The target is PTS sugar transporter subunit IIA from an Omnitrophica bacterium.

Target sequence, possibly a single domain: MGSKPIARSRIIFKMRLSEYIFENQIIVGLKSKKKKEVLAELLSLLIRLKKISPRSKQKIISALLARERLGSTALGQGIAIPHTRLEIIKKPLIVVGISKQGIDFDSLDGEPVFVIFLILSPKNLEGVHLKILAGISKILRDKYFLNRLKEASKPKQVKELIKAQEKSLGR

Starting nanobody binder, numbered sequentially like the target: EVQLVESGGGLVQAGESLRLSCAASGSLADALIVGWYRQPPGKQREGVAAIAVTGSLKYAESVKGRFAISKANAKNTVYLQMNSLRPEDTAVYYCKVLKGLRDYWGQGTQVTVSS

Here is the predicted structure of the unmutated complex.
Amino acid sequence: MGSKPIARSRIIFKMRLSEYIFENQIIVGLKSKKKKEVLAELLSLLIRLKKISPRSKQKIISALLARERLGSTALGQGIAIPHTRLEIIKKPLIVVGISKQGIDFDSLDGEPVFVIFLILSPKNLEGVHLKILAGISKILRDKYFLNRLKEASKPKQVKELIKAQEKSLGR
Amino acid sequence: EVQLVESGGGLVQAGESLRLSCAASGSLADALIVGWYRQPPGKQREGVAAIAVTGSLKYAESVKGRFAISKANAKNTVYLQMNSLRPEDTAVYYCKVLKGLRDYWGQGTQVTVSS
Repeated sequence: MGSKPIARSRIIFKMRLSEYIFENQIIVGLKSKKKKEVLAELLSLLIRLKKISPRSKQKIISALLARERLGSTALGQGIAIPHTRLEIIKKPLIVVGISKQGIDFDSLDGEPVFVIFLILSPKNLEGVHLKILAGISKILRDKYFLNRLKEASKPKQVKELIKAQEKSLGR
Repeated sequence: EVQLVESGGGLVQAGESLRLSCAASGSLADALIVGWYRQPPGKQREGVAAIAVTGSLKYAESVKGRFAISKANAKNTVYLQMNSLRPEDTAVYYCKVLKGLRDYWGQGTQVTVSS
């Protein structure tokens, strides 16, 4: 027991969802009230950050909506995970959006959505996708965590909530 | 990769029950959505029932009160209990799983309900 104190939780959990979620890719106070508009709002952030080209916006919206038509990604309890895989995406991009008034997103439970995880992925990066998806699945099972996300007032608070939730589940 | 195999279909008379099973080759505990779809003869595939990882449930209006979806994570299996079957429930029934942000489908099982 005399070994050096190594923060195994820090090392073990660095390859987690929170590694792909950046404060500047979090919007608290989404303004849109409908599905297509909120997707455009989230993509505009990525355009402002130069993560995607403005020329790609319509192609990405079309791909997201095509995926939604196969079955809504609004999971109930105020959560949606719109996502698509595209050749033009070279690295996973995640935008987290918090709405205070709610968004009509064709949710499984018929209720508005308040928290959105928008995920854009490359077509050929399976290992990284699996790690991201495992992280999302785990944190979405906790109703208290989801309620705290809905109540968040700042992007930093959202990032810290996700990070803390991943740590607690990885133990 | 998740492989899905449906079973439990068959020919029954109106008013009878069937229980469909969907065996998955991998864990369903972290699947984001699991559900059942059906394709009636000559029609497009339509949603029947779904469970999200959040615990939320959805049923098509035409099956509410008659059908029940459940998931047994220990068995990697999704069930559809179909009661009070009607001829309009005749369809090929498909299991669907959204896992890893990818949709997986089974090959389907035929349910035929005669008058």

All structures and binding outcomes here are computed; none has been measured.

## Variant 1

Problem: In the binder, Leu32 (CDR1) touches target Ile81 and Ser137, Leu57 (CDR2) grazes target Leu108, and Leu101 (CDR3) rests against target His83, Ile119 and Leu133. What follows from Leu32→Phe, Leu57→Ala and Leu101→Gly?

Solution: The variant comes out far behind in the prediction and cannot be placed reliably on the target. Glycine plausibly leaves a hydrophobic patch uncovered, though any of the edits could be responsible. The starting design remains the template.

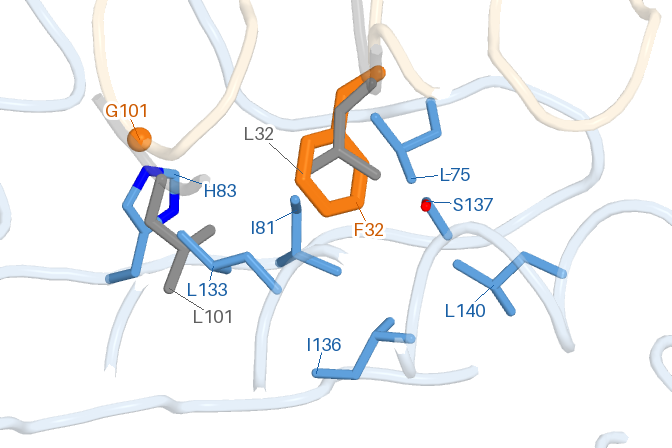
Leu32→Phe and Leu101→Gly near target Ile81, His83 and Leu133, with old side chains gray, new ones orange and target residues blue. Dashes in these pictures mark polar contacts in a single prediction; only those that persist from model to model count as bonds in the text.

## Variant 2

Problem: Binder Asp30 hydrogen-bonds through its backbone to target Ser137. In CDR2, Thr54 hydrogen-bonds to the backbone of target Leu75, and meets target Gln77 through both packing and a backbone hydrogen bond. How do Asp30→Val, Leu32→Phe and Thr54→Ser fare?

Solution: Predicted affinity is much lower, again without a dependable structure. Both variants so far contain Phe32, which may be too bulky, but neither isolates it.

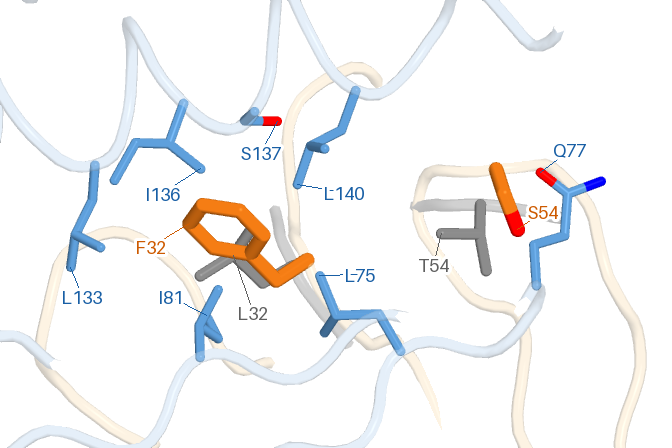
Leu32→Phe and Thr54→Ser with target Leu75, Gln77, Ile81 and Ser137.

## Variant 3

Problem: Binder Ala50 lightly touches target Leu108, and binder Gly100 skims target Arg85 and Leu133. What happens when Ala50→Val and Gly100→Ser accompany Thr54→Ser?

Solution: The combination is predicted to be very harmful, and its placement is uncertain. Serine keeps threonine's hydroxyl but lacks its methyl, which may matter for packing. Replacing Gly100 could also strain CDR3.

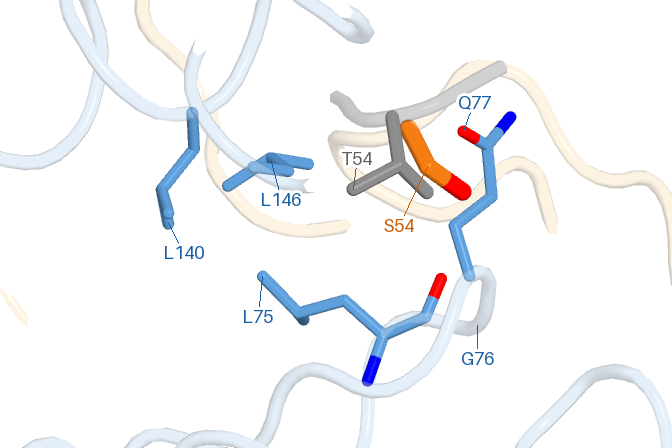
Thr54→Ser near target Leu75 and Gln77, with the variant laid onto the template's pose.

## Variant 4

Problem: Binder Lys58, in CDR2, lies against Leu108 in a target loop. What does Lys58→Leu do alone?

Solution: It is predicted to stabilize the complex greatly, and the variant becomes the template. Leu58 contacts target Leu108 and Asp109. Binder framework residue Tyr37 now reaches target Gly71, while binder Lys96 loses its hydrogen bond to the backbone of target Leu70. Leucine probably covers this hydrophobic spot without the cost of partly burying a charge.

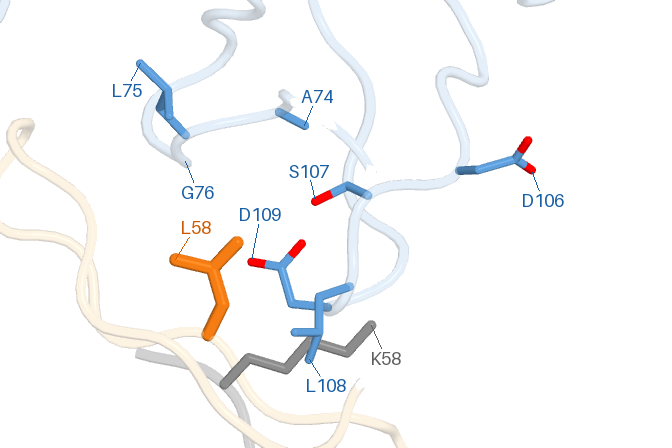
Lys58→Leu beside target Leu75, Leu108 and Asp109.

## Variant 5

Problem: Binder Val53, in CDR2, sits against Leu140 and Arg141 on a target helix. What is the effect of Val53→Lys?

Solution: Predicted affinity is far lower. Lys53 touches target Ser137 and brings a positive charge close to target Arg141, which loses its hydrogen bond to the backbone of binder Ala29. Repulsion and lost hydrophobic packing are the likely causes. The template keeps valine.

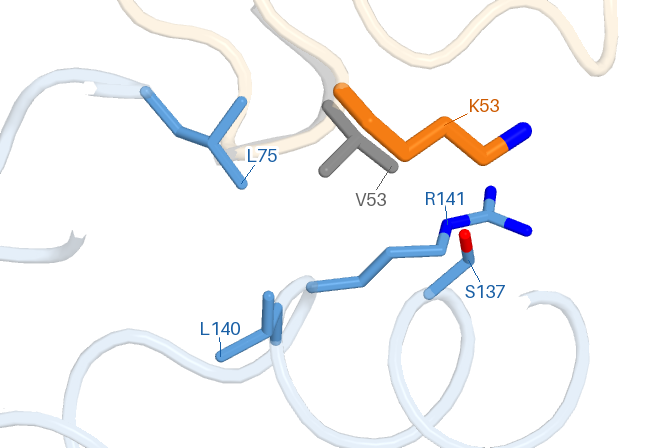
Val53→Lys near target Ser137, Leu140 and Arg141.

## Variant 6

Problem: In this template, Thr54 hydrogen-bonds with target Leu75 and Gln77 and also touches target Leu146. Binder Leu101 covers target His83, Ile119 and Leu133, and binder Asp103 forms a salt bridge with target Arg67. How do Thr54→Phe, Leu101→Ser and Asp103→Ile compare?

Solution: Together they are predicted to destabilize the complex severely. Phe54 reaches target Ile79, Leu140 and Arg141 but loses the hydrogen bonds. Ser101 only brushes its surroundings, and Ile103 exchanges the salt bridge for contact with target Leu70. The new packing apparently cannot repay these losses.

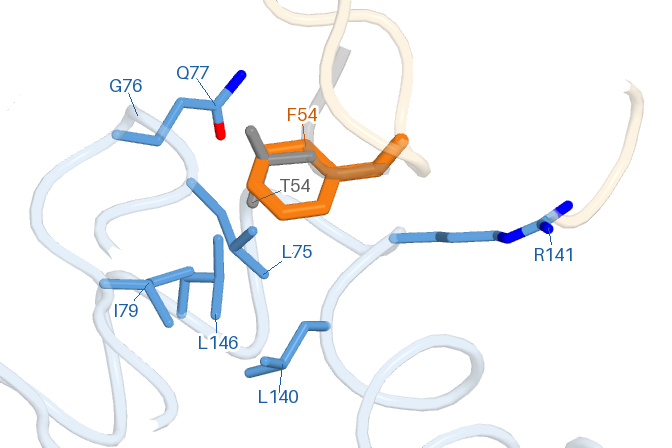
Thr54→Phe among target Leu75, Gln77, Ile79, Leu140 and Arg141.

## Variant 7

Problem: Binder Leu32 touches target Ile81 and Ser137, Thr54 holds the target's Leu75–Gln77 loop, and binder Lys96 sits near the like-charged target Arg67. Where do Leu32→Gln, Thr54→Gly and Lys96→Tyr leave the design?

Solution: It falls far behind the template in the prediction. Tyr96 leans on target Arg67 and hydrogen-bonds to it, but Gln32 loses target Ile81, and Gly54 lets go of the loop. Those losses probably outweigh any relief from repulsion.

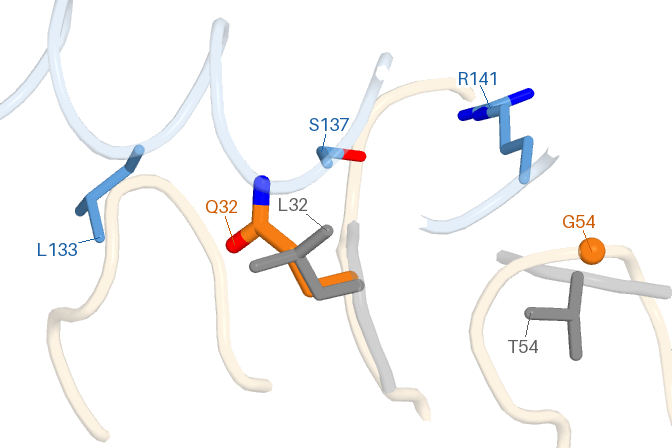
Thr54→Gly and Leu32→Gln with target Leu133, Ser137 and Arg141, the old binder laid onto the new pose.

## Variant 8

Problem: Binder Tyr59 grazes target Leu108 and Asp109, while binder Leu98 and Leu101 both contact His83 on a target strand. What results from Tyr59→Phe, Leu98→Gln and Leu101→Tyr?

Solution: The set is predicted to be harmless, with no clear gain, so the template stays. The binder shifts on the target. Tyr101 meets target Arg85 and His129, Gln98 skims target Arg67 and Gly71, and Phe59 remains peripheral. Gains and losses may cancel in the new pose.

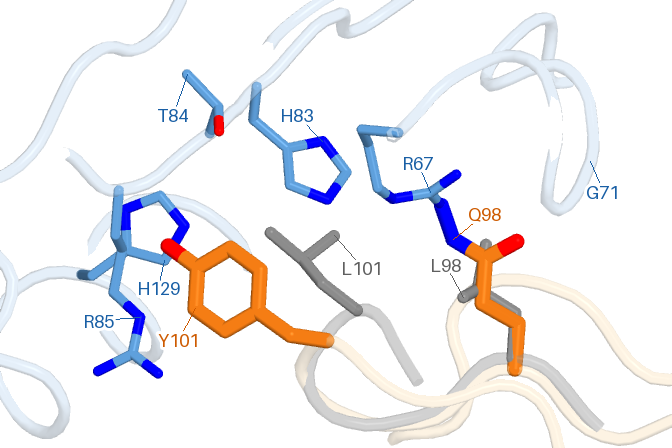
Leu101→Tyr and Leu98→Gln near target Arg67, His83, Arg85 and His129, the old binder laid onto the new pose.

## Variant 9

Problem: Binder Ala29 makes a backbone hydrogen bond to target Arg141, binder Ala52 touches target Leu75, and Asp103 pairs with target Arg67. What do Ala29→Leu, Ala52→Tyr and Asp103→Tyr bring?

Solution: Predicted affinity is much lower, and no trustworthy complex emerges. Tyrosine may crowd the target loop at position 52 and cannot form a salt bridge at 103, but these effects cannot be separated.

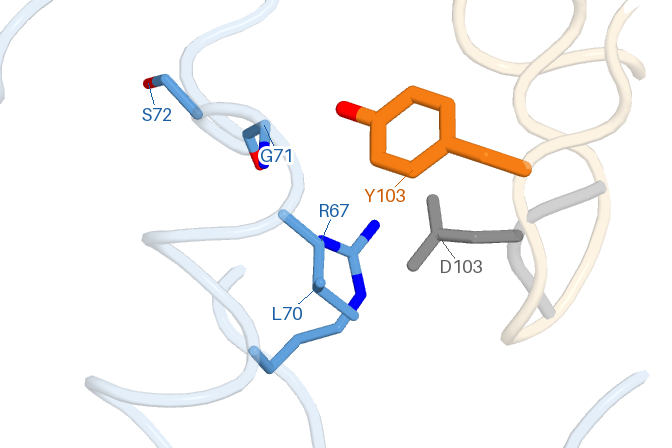
Asp103→Tyr near target Arg67, Leu70 and Gly71.

## Variant 10

Problem: Binder Ala52 and Ser56 rest against target Leu75 and Gly76, respectively. How do Ala52→Arg and Ser56→Trp fare with Asp103→Glu, which lengthens the partner of target Arg67?

Solution: They are predicted to be very harmful, leaving the binding geometry unresolved. Since glutamate preserves the charge, the bulky side chains beside the target loop are the likelier suspects.

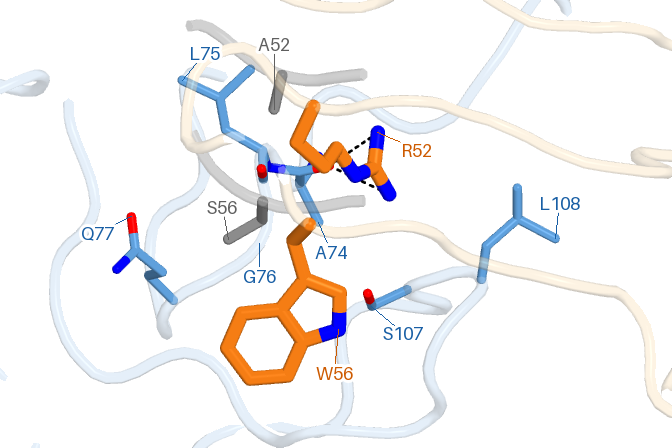
Ala52→Arg and Ser56→Trp beside target Leu75, Gly76 and Gln77.

## Variant 11

Problem: In the template, binder Asp30 forms a salt bridge with target Arg141, Ala52 touches target Leu75, and Leu101 lies on target His83, Ile119 and Leu133. What comes of Asp30→Asn, Ala52→Ser and Leu101→Phe?

Solution: This variant comes out ahead in the prediction and becomes the template. Ser52 adds a hydrogen bond to the backbone of target Leu75, and Phe101 keeps leucine's partners while reaching target His129. Asn30 gives up the salt bridge. Elsewhere, binder Leu32 trades target Ser137 for Leu133, and binder Lys96 and Asp103 engage target Leu70. A small hydrogen-bond donor and a broader hydrophobic side chain could both help, though neither is tested alone.

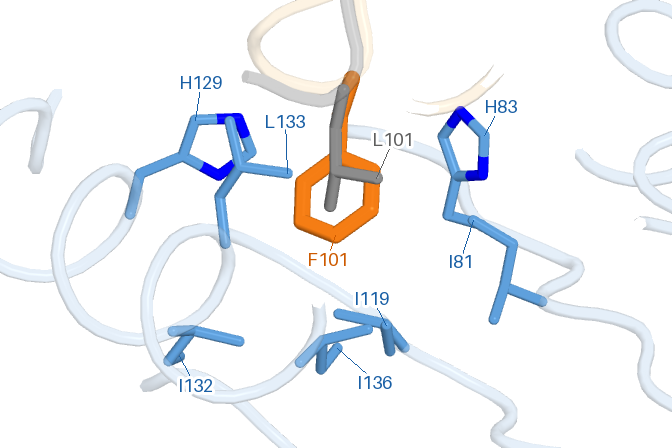
Leu101→Phe among target His83, Ile119, His129 and Leu133.

## Variant 12

Problem: Binder Leu58 now contacts target Leu75, Gly76, Leu108 and Asp109. Binder Ala50 grazes target Leu108, and Leu98 touches target His83. What do Ala50→Ile, Leu58→Arg and Leu98→Ile do?

Solution: They are predicted to destabilize the complex markedly. Ile50 meets target Leu108, and Arg58 forms a salt bridge with target Asp109 but leaves both target leucines. Ile98 retreats from target His83, and binder Thr54 loses its hydrogen bond to target Leu75. Alongside variant 4, this suggests that position 58 needs hydrophobic packing more than charge pairing.

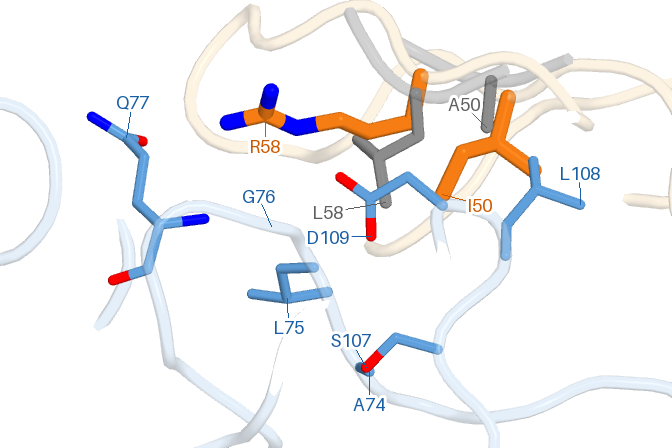
Leu58→Arg and Ala50→Ile near target Leu75, Leu108 and Asp109.

## Variant 13

Problem: Binder Leu98, in CDR3, lies against target His83. How does Leu98→Phe fare alone?

Solution: Predicted affinity is lower, so leucine stays. Phe98 touches target Arg67 as well as His83, while binder Asp103 loses contact with target Leu70. The ring may disturb its neighbors, though the contacts do not settle the cause.

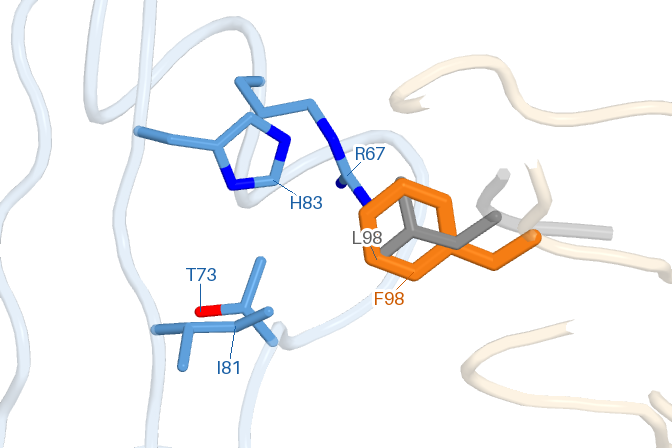
Leu98→Phe near target Arg67 and His83.

## Variant 14

Problem: Binder Ser52 hydrogen-bonds to the backbone of target Leu75, and Tyr59 skirts target Leu108 and Asp109. What if Ser52→Ile and Tyr59→Phe join Leu98→Phe?

Solution: The prediction puts the variant far behind. Ile52 spreads over target Leu75, Gly76 and Gln77 without the hydrogen bond. Phe98 contacts target Leu75, Ile81 and His83, while binder Leu32 loses target Ile81 and Leu133. Phe59 changes little, so the missing hydroxyl at 52 and crowding plausibly add to the cost of Phe98.

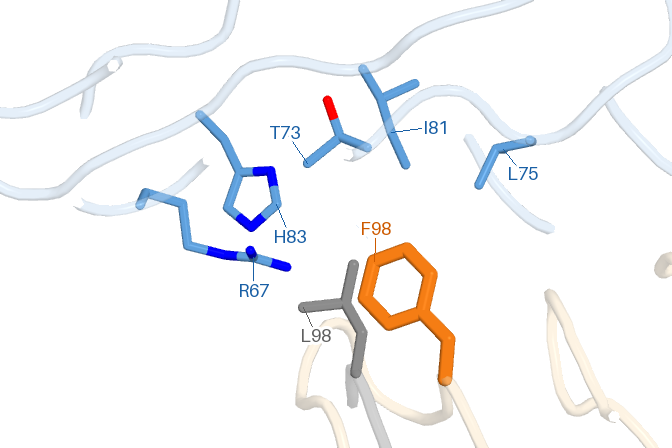
Leu98→Phe with target Leu75, Ile81 and His83.

## Variant 15

Problem: Binder Leu32 rests on target Ile81 and Leu133. What does Leu32→Ile change?

Solution: Predicted affinity is about the same, and the template is retained. Ile32 keeps target Leu133 and exchanges target Ile81 for Leu75 and Ser137. A similarly sized aliphatic side chain seems to serve about as well.

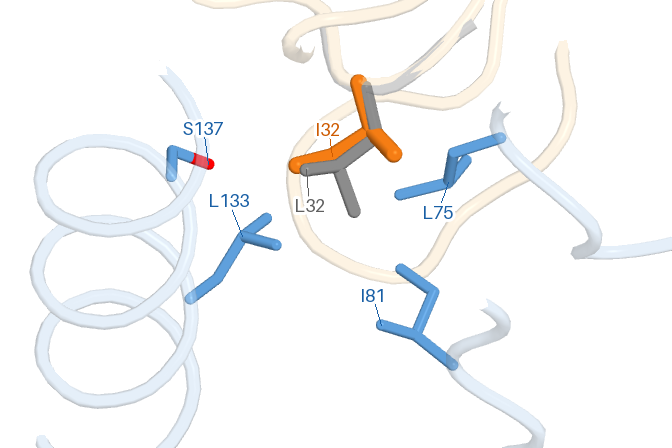
Leu32→Ile among target Leu75, Ile81, Leu133 and Ser137.

## Variant 16

Problem: Binder Ala29, in CDR1, hydrogen-bonds through its backbone to target Arg141. What is the effect of Ala29→Trp?

Solution: The edit is predicted to be harmless but no real help, so alanine stays. Trp29 preserves the bond and lies against target Arg141. The backbone interaction probably matters more than the side chain.

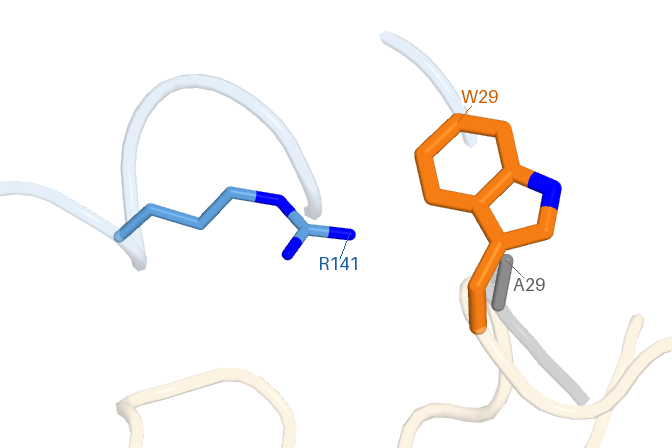
Ala29→Trp beside target Arg141.

## What the predictions favor

The best design is variant 11, carrying Asp30→Asn, Ala52→Ser, Lys58→Leu and Leu101→Phe. It comes out far ahead of the start in the prediction, with a confidently modelled interface.

Final sequence: EVQLVESGGGLVQAGESLRLSCAASGSLANALIVGWYRQPPGKQREGVAAISVTGSLLYAESVKGRFAISKANAKNTVYLQMNSLRPEDTAVYYCKVLKGFRDYWGQGTQVTVSS

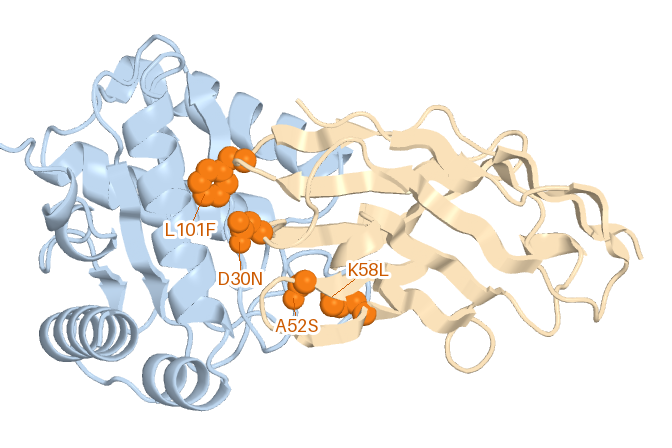
The whole final complex, with the target pale blue, the binder pale orange and side chains that differ from the start as orange spheres.

The predictions favor a close-fitting CDR2. The clearest gain is leucine at binder position 58, against target Leu108. The target's Leu75 backbone suits small hydroxyl side chains, Ser52 and Thr54. Every variant replacing Thr54 or putting bulk at 52 falls behind, although always with other edits. Binder position 53 favors uncharged valine beside target Leu140 and Arg141.

The target surface around Ile81, His83, Ile119 and Leu133 favors hydrophobic cover: leucine or isoleucine at binder position 32, phenylalanine at 101, and leucine over phenylalanine at 98. Binder Asp103 supplies a salt bridge to target Arg67 that appears worth keeping, while position 29 tolerates a large side chain.

The predictions argue against positive charge at 53 or 58, very small residues at 101, and extra bulk that displaces existing hydrogen bonds or packing.